Target, an HTH hxlR-type domain-containing protein from Alphaproteobacteria: MTYQPKRAPLEPCPVEEVLSIIGGKWKARILLLTSLGHETFSALGKMLPDAPDQVLATQLKALVDDGMLTKSAPTSVNGAGARYALTTDGQSMMTLLDSISDWGMARLEAKGHGWIPPGEKAA

Starting nanobody, numbered sequentially along the chain: QVQLVESGGALVQPGGSLRLSCAASGFISSDASSRWYRQAPGKEREWVAGMREQLGLYSYEDSVKGRFTISRDDARNTVYLQMNSLKPEDTAVYYCNVGSDDNYWGQGTQVTVSS

Computed backbone of the complex, before any changes:
């Protein structure tokens, strides 16, 4: 039995557009952390220790290119990098991601997976 | 456009407590994130705390964790920062920021921790 090559590209649908922006392991996490106030490369890297620096840089560039984040010029010479902030589209995406997270949490719990979000749960 | 007014800053002795308020004069979405920053003289503004209420998630800078608590009162359109066990290094002007495509900054509120 021979594996076949991947299918020809389909016409994009609205959900596929969303997945192309936030798909993968890191982009949703980056957006959440930015919304909480982690606005620099070094702050995001501290909160995502399993993401290699090159991967984090690539993911941030993609989110900026897709219009989810803006990147500001550095404001200090003493190691402060560029600052990232959610755009209006980024805020709208976070509203969708909040709902997706609520739905996904029930499934993770049913599978016996603990999820430790990058922020802290309310007491 | 949202206007933000921080208040509640004061001179306090080490170990004391303060609660800062951030009153918003415009619409703030209930699922928008809320954040606090501070800026000491001669230093860059630094992040202190953030929250996303819909997810029940909070995050704190390491040096304030366990001492500061961010919260939000939607009925009053106000974000709070409860600061306990204050130290001299907490001396700064404190600013709030709430979610949007803009970085809204008020004039801030001065907290001074000194004997």
């Amino acid at each position: 039995m021979t594996y076949q090559p991947k299918r020809a590209p389909l016409e994009p649908c609205p959900v596929e557009e969303v997945l192309s922006i936030i798909g993968g392991k890191w982009k949703a996490r980056i957006l959440l952390l930015t919304s909480l106030g982690h606005e620099t490369f070094s702050a995001l890297g501290k909160m995502l220790p399993d993401a290699p620096d090159q991967v984090l840089a690539t993911q941030l560039k993609a989110l900026v290119d897709d219009g989810m984040l803006t990147k500001s010029a550095p404001t200090s010479v003493n190691g402060a990098g560029a600052r990232y902030a959610l755009t209006t589209d980024g805020q709208s995406m976070m509203t969708l991601l909040d709902s997706i997270s609520d739905w996904g949490m029930a499934r993770l719990e049913a599978k016996g997976h603990g999820w430790i979000p990058p922020g802290e749960k309310a007491a | 456009q949202v206007q933000l007014v921080e208040s509640g800053g004061a001179l306090v002795q080490p170990g004391g407590s303060l609660r800062l308020s951030c009153a918003a004069s415009g619409f703030i979405s209930s699922d928008a994130s809320s954040r606090w920053y501070r800026q000491a003289p001669g230093k860059e503004r630094e992040w202190v705390a953030g929250m996303r209420e819909q997810l029940g998630l909070y995050s704190y800078e390491d040096s304030v964790k366990g001492r500061f608590t961010i919260s939000r009162d939607d009925a009053r359109n106000t974000v709070y920062l409860q600061m306990n066990s204050l130290k001299p290094e907490d001396t700064a002007v404190y600013y709030c920021n709430v979610g949007s495509d803009d970085n809204y900054w008020g004039q801030g509120t001065q907290v001074t921790v000194s004997s």

Every effect reported here rests on a model's assessment of a predicted interface, so structures and outcomes alike were computed, not measured.

## Design 1: R52->L, D101->G

In the starting nanobody, R52 in CDR2 lay against target L32, S35, L36 and M94 and formed a salt bridge with D98. D101 in CDR3 hydrogen-bonded to target T88. The predicted effect of swapping both was positive, and this design became the template.

L52 gave up the salt bridge but kept L32, L36 and M94, a nonpolar patch that plausibly suited leucine better than a charged residue. G101 made a backbone-to-backbone hydrogen bond with target L86. Either swap could have supplied the gain.

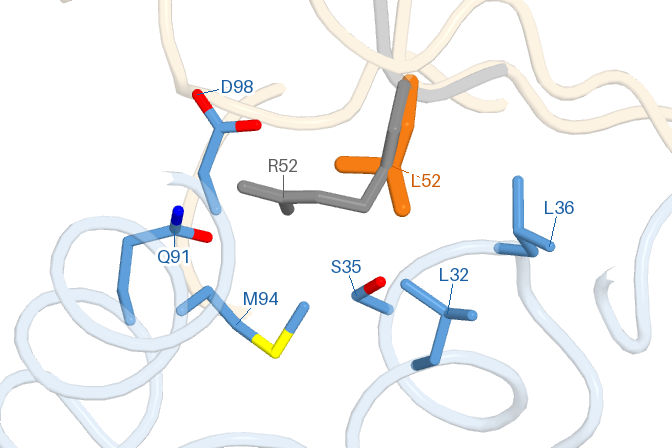
R52->L, with the old side chain in gray, the new one in orange and target residues, including L32, L36, M94 and D98, in blue. In every panel, a dashed line is a polar contact in that particular model; some don't hold up in repeat predictions, and the text doesn't count them.

## Design 2: L57->Y, S100->R

L57 in CDR2 rested on target L32, L36 and P117, while S100 in CDR3 only grazed L86, T87, T88 and Q91. These swaps were predicted to impair binding and were dropped.

Y57 hydrogen-bonded to target D98 and reached K121 but left L36, and R100 leaned on Q91. The pose shifted, adding polar contacts elsewhere but separating binder D31 from target T95. The larger side chains may have been accommodated only by moving the nanobody.

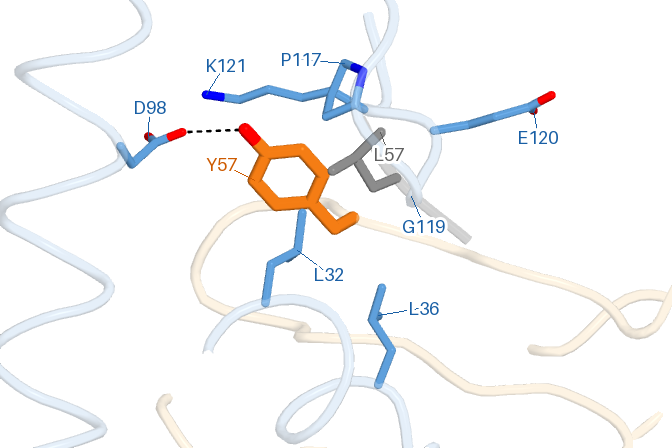
L57->Y among target L32, L36, D98, P117 and K121.

## Design 3: G56->W, S100->T, D102->M

All three original residues sat at the fringe: G56 in CDR2 near target E120 to A122, S100 near L86 to T88 and Q91, and CDR3's D102 near L86. The result was a poorer predicted binder, so the template stayed.

W56 found no lasting partner, although T100 met target L86, T87 and Q91, and M102 met E39 and A85. Binder G101 lost its backbone bond, and framework W47 lost contact with target L36. The added bulk apparently did not repay those losses.

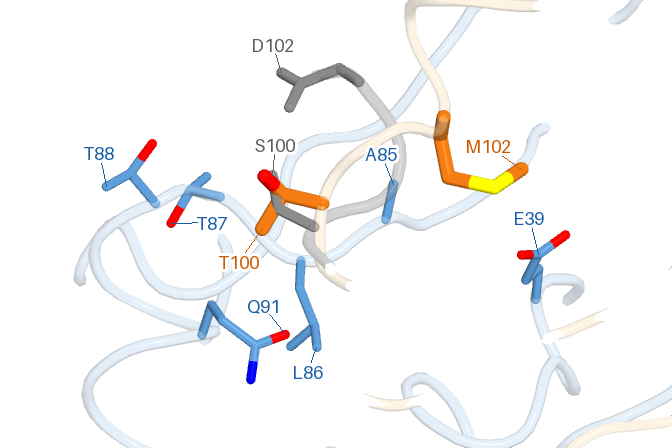
S100->T and D102->M beside target E39, A85, L86, T87 and Q91.

## Design 4: G50->L, L55->R

Within CDR2, G50 made only glancing contact with target L36, and L55 lay against D98. The predicted effect was strongly negative, and neither swap was kept.

The model could not place this nanobody reliably, leaving no new contacts to interpret. Leucine may have lacked room at position 50, or arginine may have suited the nonpolar residues around target D98 poorly.

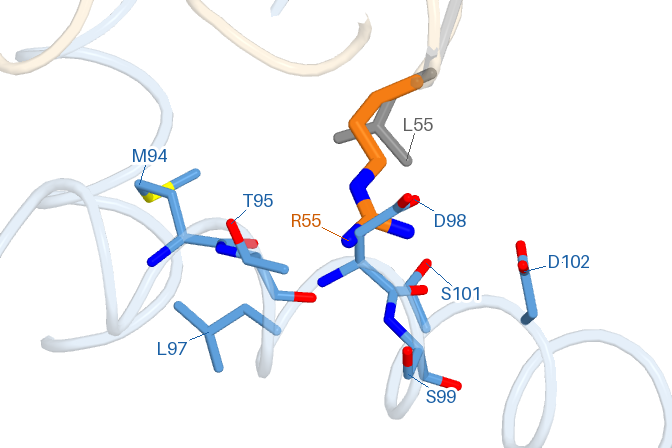
L55->R laid onto the template's pose, near target M94, L97, D98 and S101.

## Design 5: G50->S, S59->T

Here a smaller replacement for G50, beside target L36, accompanied a swap of CDR2's S59, which touched L36 and hydrogen-bonded to H38. The pair was predicted to impair binding and was set aside.

S50 gained a hydrogen bond to the backbone of target L36, but T59 lost both partners and merely brushed E120. Binder W47 and L52 also came away from L36. Even small additions seemed to disturb the close fit around this leucine.

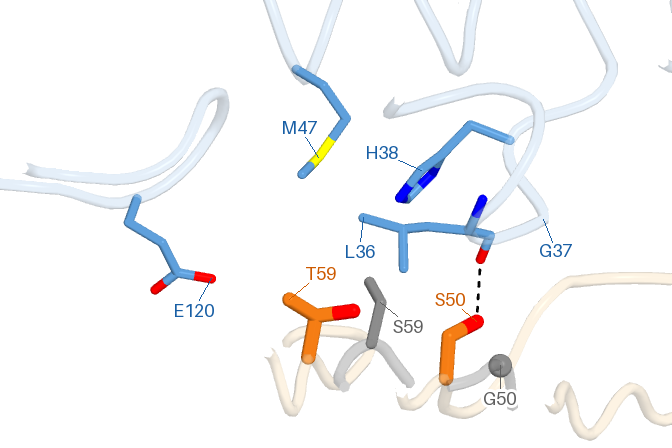
S59->T and G50->S around target L36, G37, H38 and E120.

## Design 6: Y58->P, G101->P

Y58 in CDR2 lay against target A122 and shared a backbone hydrogen bond with E120, as G101 did with L86. With both prolines, the nanobody was a much poorer predicted binder and was discarded.

No dependable complex emerged. Proline lacks a backbone NH and restricts the chain's shape, so it could have disrupted either backbone pairing.

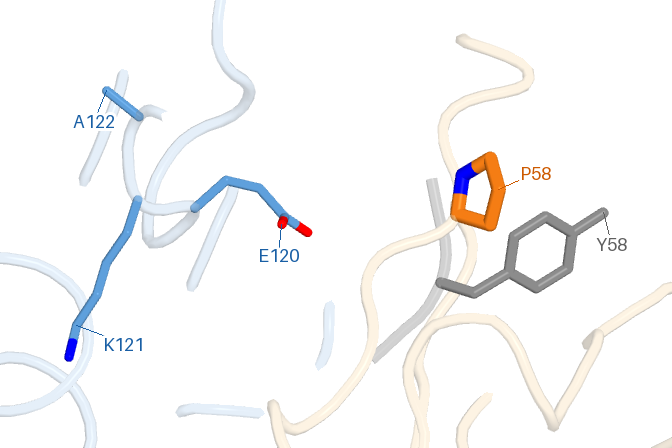
Y58->P alongside target E120, K121 and A122.

## Design 7: S33->T

S33 in CDR1 nestled against target S35 and hydrogen-bonded to its backbone. This single swap had a negative predicted effect and was not retained.

T33 lost the bond and scarcely reached S35. Binder D31, L52 and L55 also lost close contact with target T95, L36 and D98, respectively. The extra methyl group probably crowded a tight spot and nudged its neighbors away.

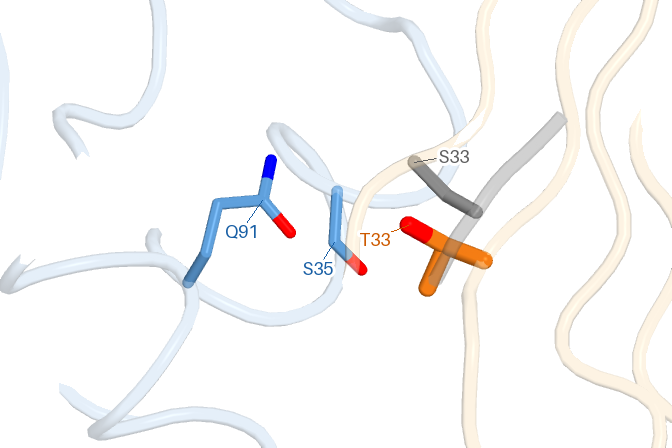
S33->T near target S35 and Q91.

## Design 8: G50->M, L52->I, G56->A

G50 and G56 skimmed target L36 and E120 to A122, respectively, while L52 sat on L32, L36 and M94. Together, these CDR2 swaps were predicted to impair binding severely, and the template was unchanged.

The nanobody's placement was too uncertain to read. A side chain at position 50 was again a suspect, though isoleucine's different branching or the loss of flexibility at 56 could also have mattered.

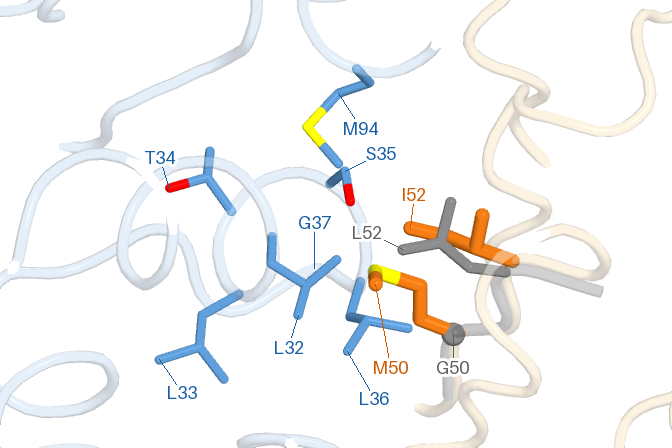
L52->I and G50->M laid onto the template's pose, facing target L32, S35, L36 and M94.

## Design 9: L55->F

The template's L55 rested only on target D98. Phenylalanine there was predicted to improve binding, and this design became the template.

F55 kept D98 and also reached target L32, M94, L97 and S101. Its ring appeared to fill a largely nonpolar hollow between helices that leucine had left open. The gain belonged to this swap alone and came despite a lost salt bridge between framework D62 and target K46.

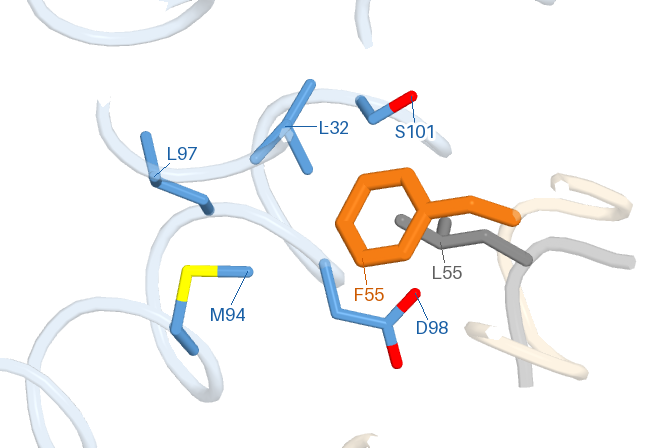
L55->F with target L32, M94, L97, D98 and S101.

## Design 10: D102->G

Binder D102 had no consistent partner in the new template. The predicted effect of removing its side chain was about neutral, and the swap was not adopted.

G102 came only lightly against target Q91. The aspartate apparently contributed little in this setting.

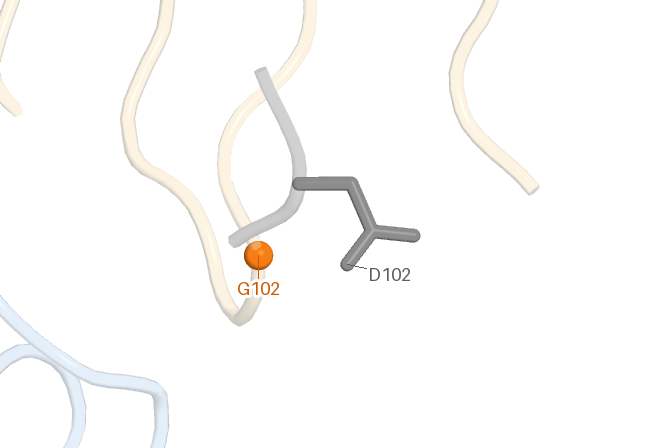
D102->G, with the old binder laid onto the new pose and no target residue close enough to draw.

## Design 11: D31->N, G99->L, D102->G

D31 in CDR1 hydrogen-bonded to target T95 but also sat against the like-charged D98. In CDR3, G99 hardly reached target Q91, and D102 had no steady partner. The combination was a better predicted binder and took over as the template.

N31 preserved the T95 bond without the charge, and L99 settled against target L86 and Q91. The backbones of G101 and G102 bonded to Q91, and the salt bridge from binder D62 to target K46 returned. Since D102->G alone had been neutral, the gain probably required relief of the repulsion, the new leucine contacts, or both.

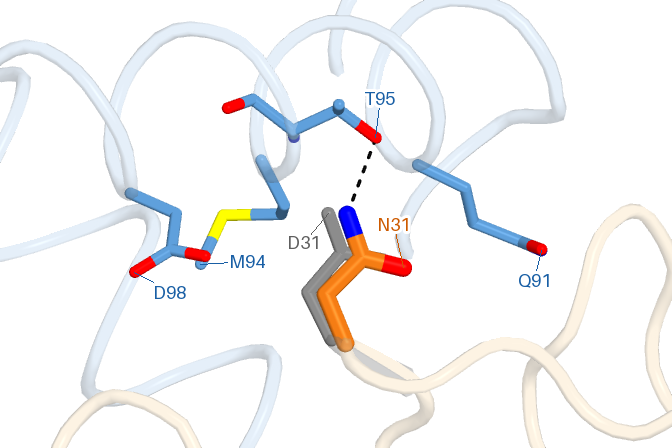
D31->N next to target Q91, M94, T95 and D98.

## Design 12: R35->G, Y58->R, S59->N

R35 in CDR1 bonded to the backbone of target S35 and formed a salt bridge with E39. Y58 paired with the backbone of target E120, and S59 held L36 and H38. Replacing all three had a strongly negative predicted effect, so none was carried forward.

No trustworthy pose was obtained. Glycine could supply neither of arginine's side-chain interactions, a plausible cause that could not be separated from the CDR2 swaps.

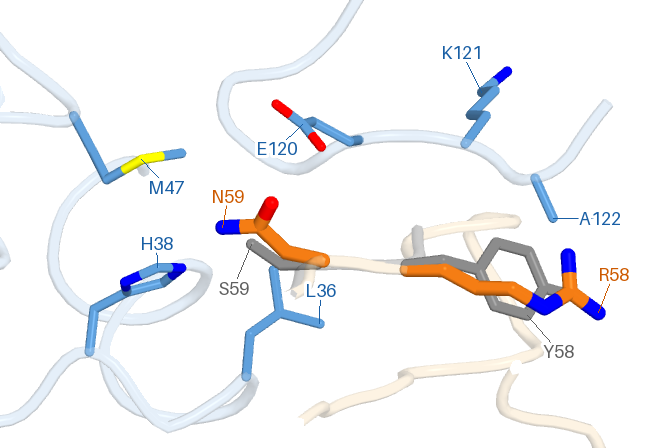
S59->N and Y58->R laid onto the template's pose, near target L36, H38, E120 and A122.

## Design 13: S33->A, L57->M

S33 was hydrogen-bonded to target S35, and L57 lay across L32, L36, P117 and G119. Predicted binding was essentially unchanged by these swaps, and the template remained.

A33 still touched target S35 without the bond, while M57 retained L32, L36 and P117. Unless the two effects canceled, small size mattered more than the hydroxyl at 33, and another flexible nonpolar residue could serve at 57.

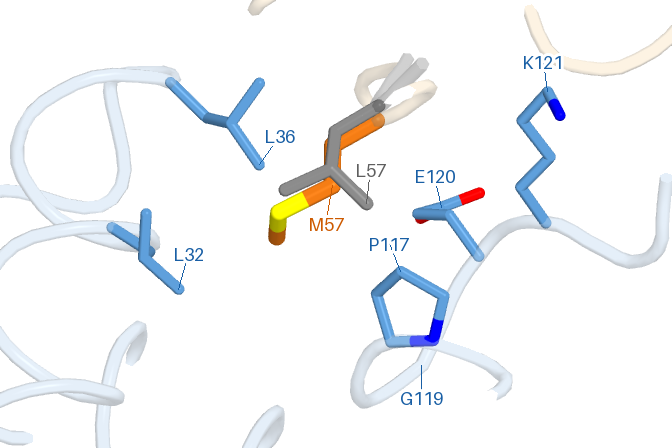
L57->M amid target L32, L36, P117 and G119.

## Design 14: S33->V, R35->Y, S59->Q

Binder S33 and R35 both bonded to the backbone of target S35, with R35 also engaging E39, while S59 bonded to H38. This set was predicted to impair binding sharply and was abandoned.

The model found no convincing arrangement. Valine repeated threonine's branching at 33, tyrosine removed the charge facing E39, and glutamine lengthened position 59. Any of these might have been responsible.

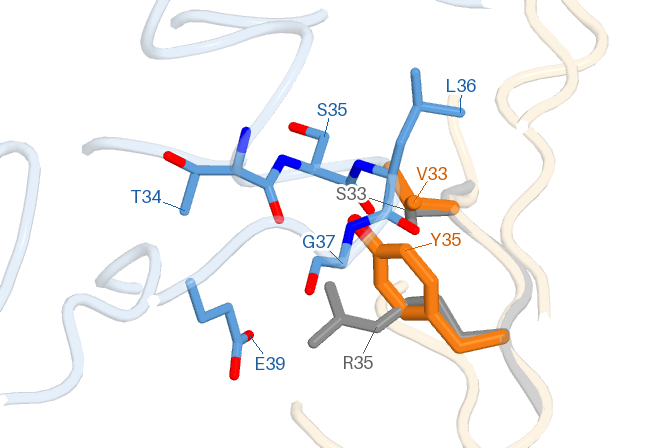
R35->Y and S33->V laid onto the template's pose, beside target S35, L36, G37 and E39.

## Design 15: R35->N, G50->V

R35 linked target S35 and E39, and G50 sat just within reach of L36. The swaps produced a far poorer predicted binder and were not kept.

The pose was again unresolved. Asparagine was shorter than arginine and uncharged, and valine added bulk where even serine had appeared awkward, so both were suspects.

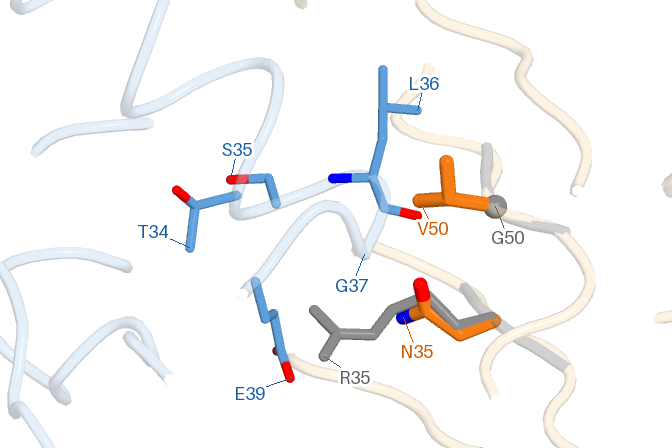
R35->N and G50->V laid onto the template's pose, by target S35, L36, G37 and E39.

## Design 16: S59->N, G102->A

S59 touched target L36 and hydrogen-bonded to H38, while the backbone of G102 bonded to Q91. The predicted effect was negative, leaving the template in place.

Both hydrogen bonds survived, but N59 and binder W47 lost contact with target L36, and binder S100 lost its own backbone bond to Q91. Preserving the swapped residues' bonds was apparently insufficient when the surrounding fit loosened.

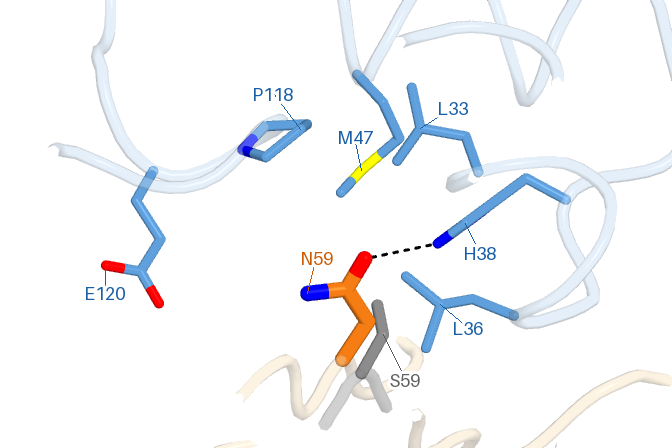
S59->N close to target L36, H38, M47 and E120.

## Design 17: L57->D, S100->T, G102->A

L57 covered target L32, L36, P117 and G119, and the backbones of S100 and G102 each bonded to Q91. This was a much poorer predicted binder, and it was dropped.

D57 retained only target L36, while T100 and A102 both lost their bonds. New hydrogen bonds from binder Q54 to target D98 and from L99 to Q91 did not compensate. A short, charged residue on a nonpolar patch was a likely liability, alongside the weakened CDR3 contacts.

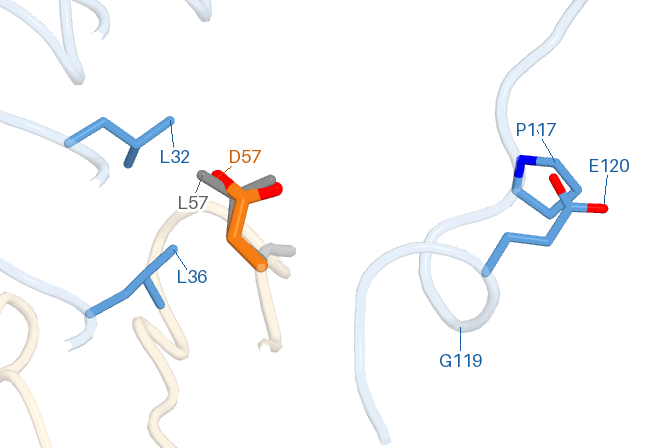
L57->D facing target L32, L36, P117 and G119.

## Design 18: R35->M, L57->N, S100->L

R35 engaged target S35 and E39, L57 occupied the patch around L32 and P117, and S100 bonded through its backbone to Q91. The swaps were predicted to impair binding greatly, and the template stood.

No reliable pose was available to explain the result. Losing the charge at 35 and making 57 polar both echoed earlier losses, though leucine at 100 could also have contributed.

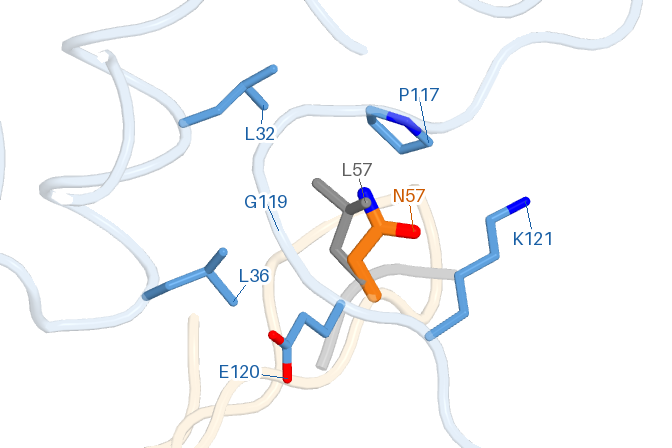
L57->N laid onto the template's pose, among target L32, L36, P117 and G119.

## What the predictions favored

Design 11 was the best overall, a far better predicted binder than the start, with a confidently modeled interface. It carried D31->N, R52->L, L55->F, G99->L, D101->G and D102->G.

Final sequence: QVQLVESGGALVQPGGSLRLSCAASGFISSNASSRWYRQAPGKEREWVAGMLEQFGLYSYEDSVKGRFTISRDDARNTVYLQMNSLKPEDTAVYYCNVLSGGNYWGQGTQVTVSS

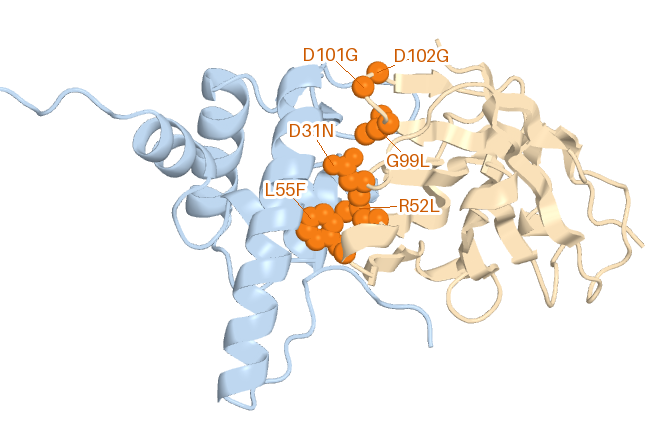
The final complex, with the target in pale blue, the binder in pale orange and the side chains that differ from the start as orange spheres.

The predictions favored nonpolar CDR2 side chains over target L32, L36, M94, L97 and P117: leucine at 52, phenylalanine at 55, and leucine or perhaps methionine at 57. F55 was the only gain isolated to one swap. Designs with tyrosine, aspartate or asparagine at 57 fared worse.

Around target S35 to H38, they favored small residues beside framework W47: serine or alanine at 33, glycine at 50 and serine at 59. Polar anchors bordered this core, with binder N31 on target T95, R35 on S35 and E39, the Y58 backbone on E120, and framework D62 and K65 on K46 and E120. In CDR3, the favored arrangement was L99 against target L86 and Q91, followed by a small S100, G101 and G102 offering backbone bonds to Q91.

The clearest thing to avoid was branching at binder position 33. The predictions also argued against replacing R35 or G50, enlarging 59 or 100, putting proline at 58 or 101, and leaving an acid at 31 beside target D98, although each of these was changed only in combination with other swaps.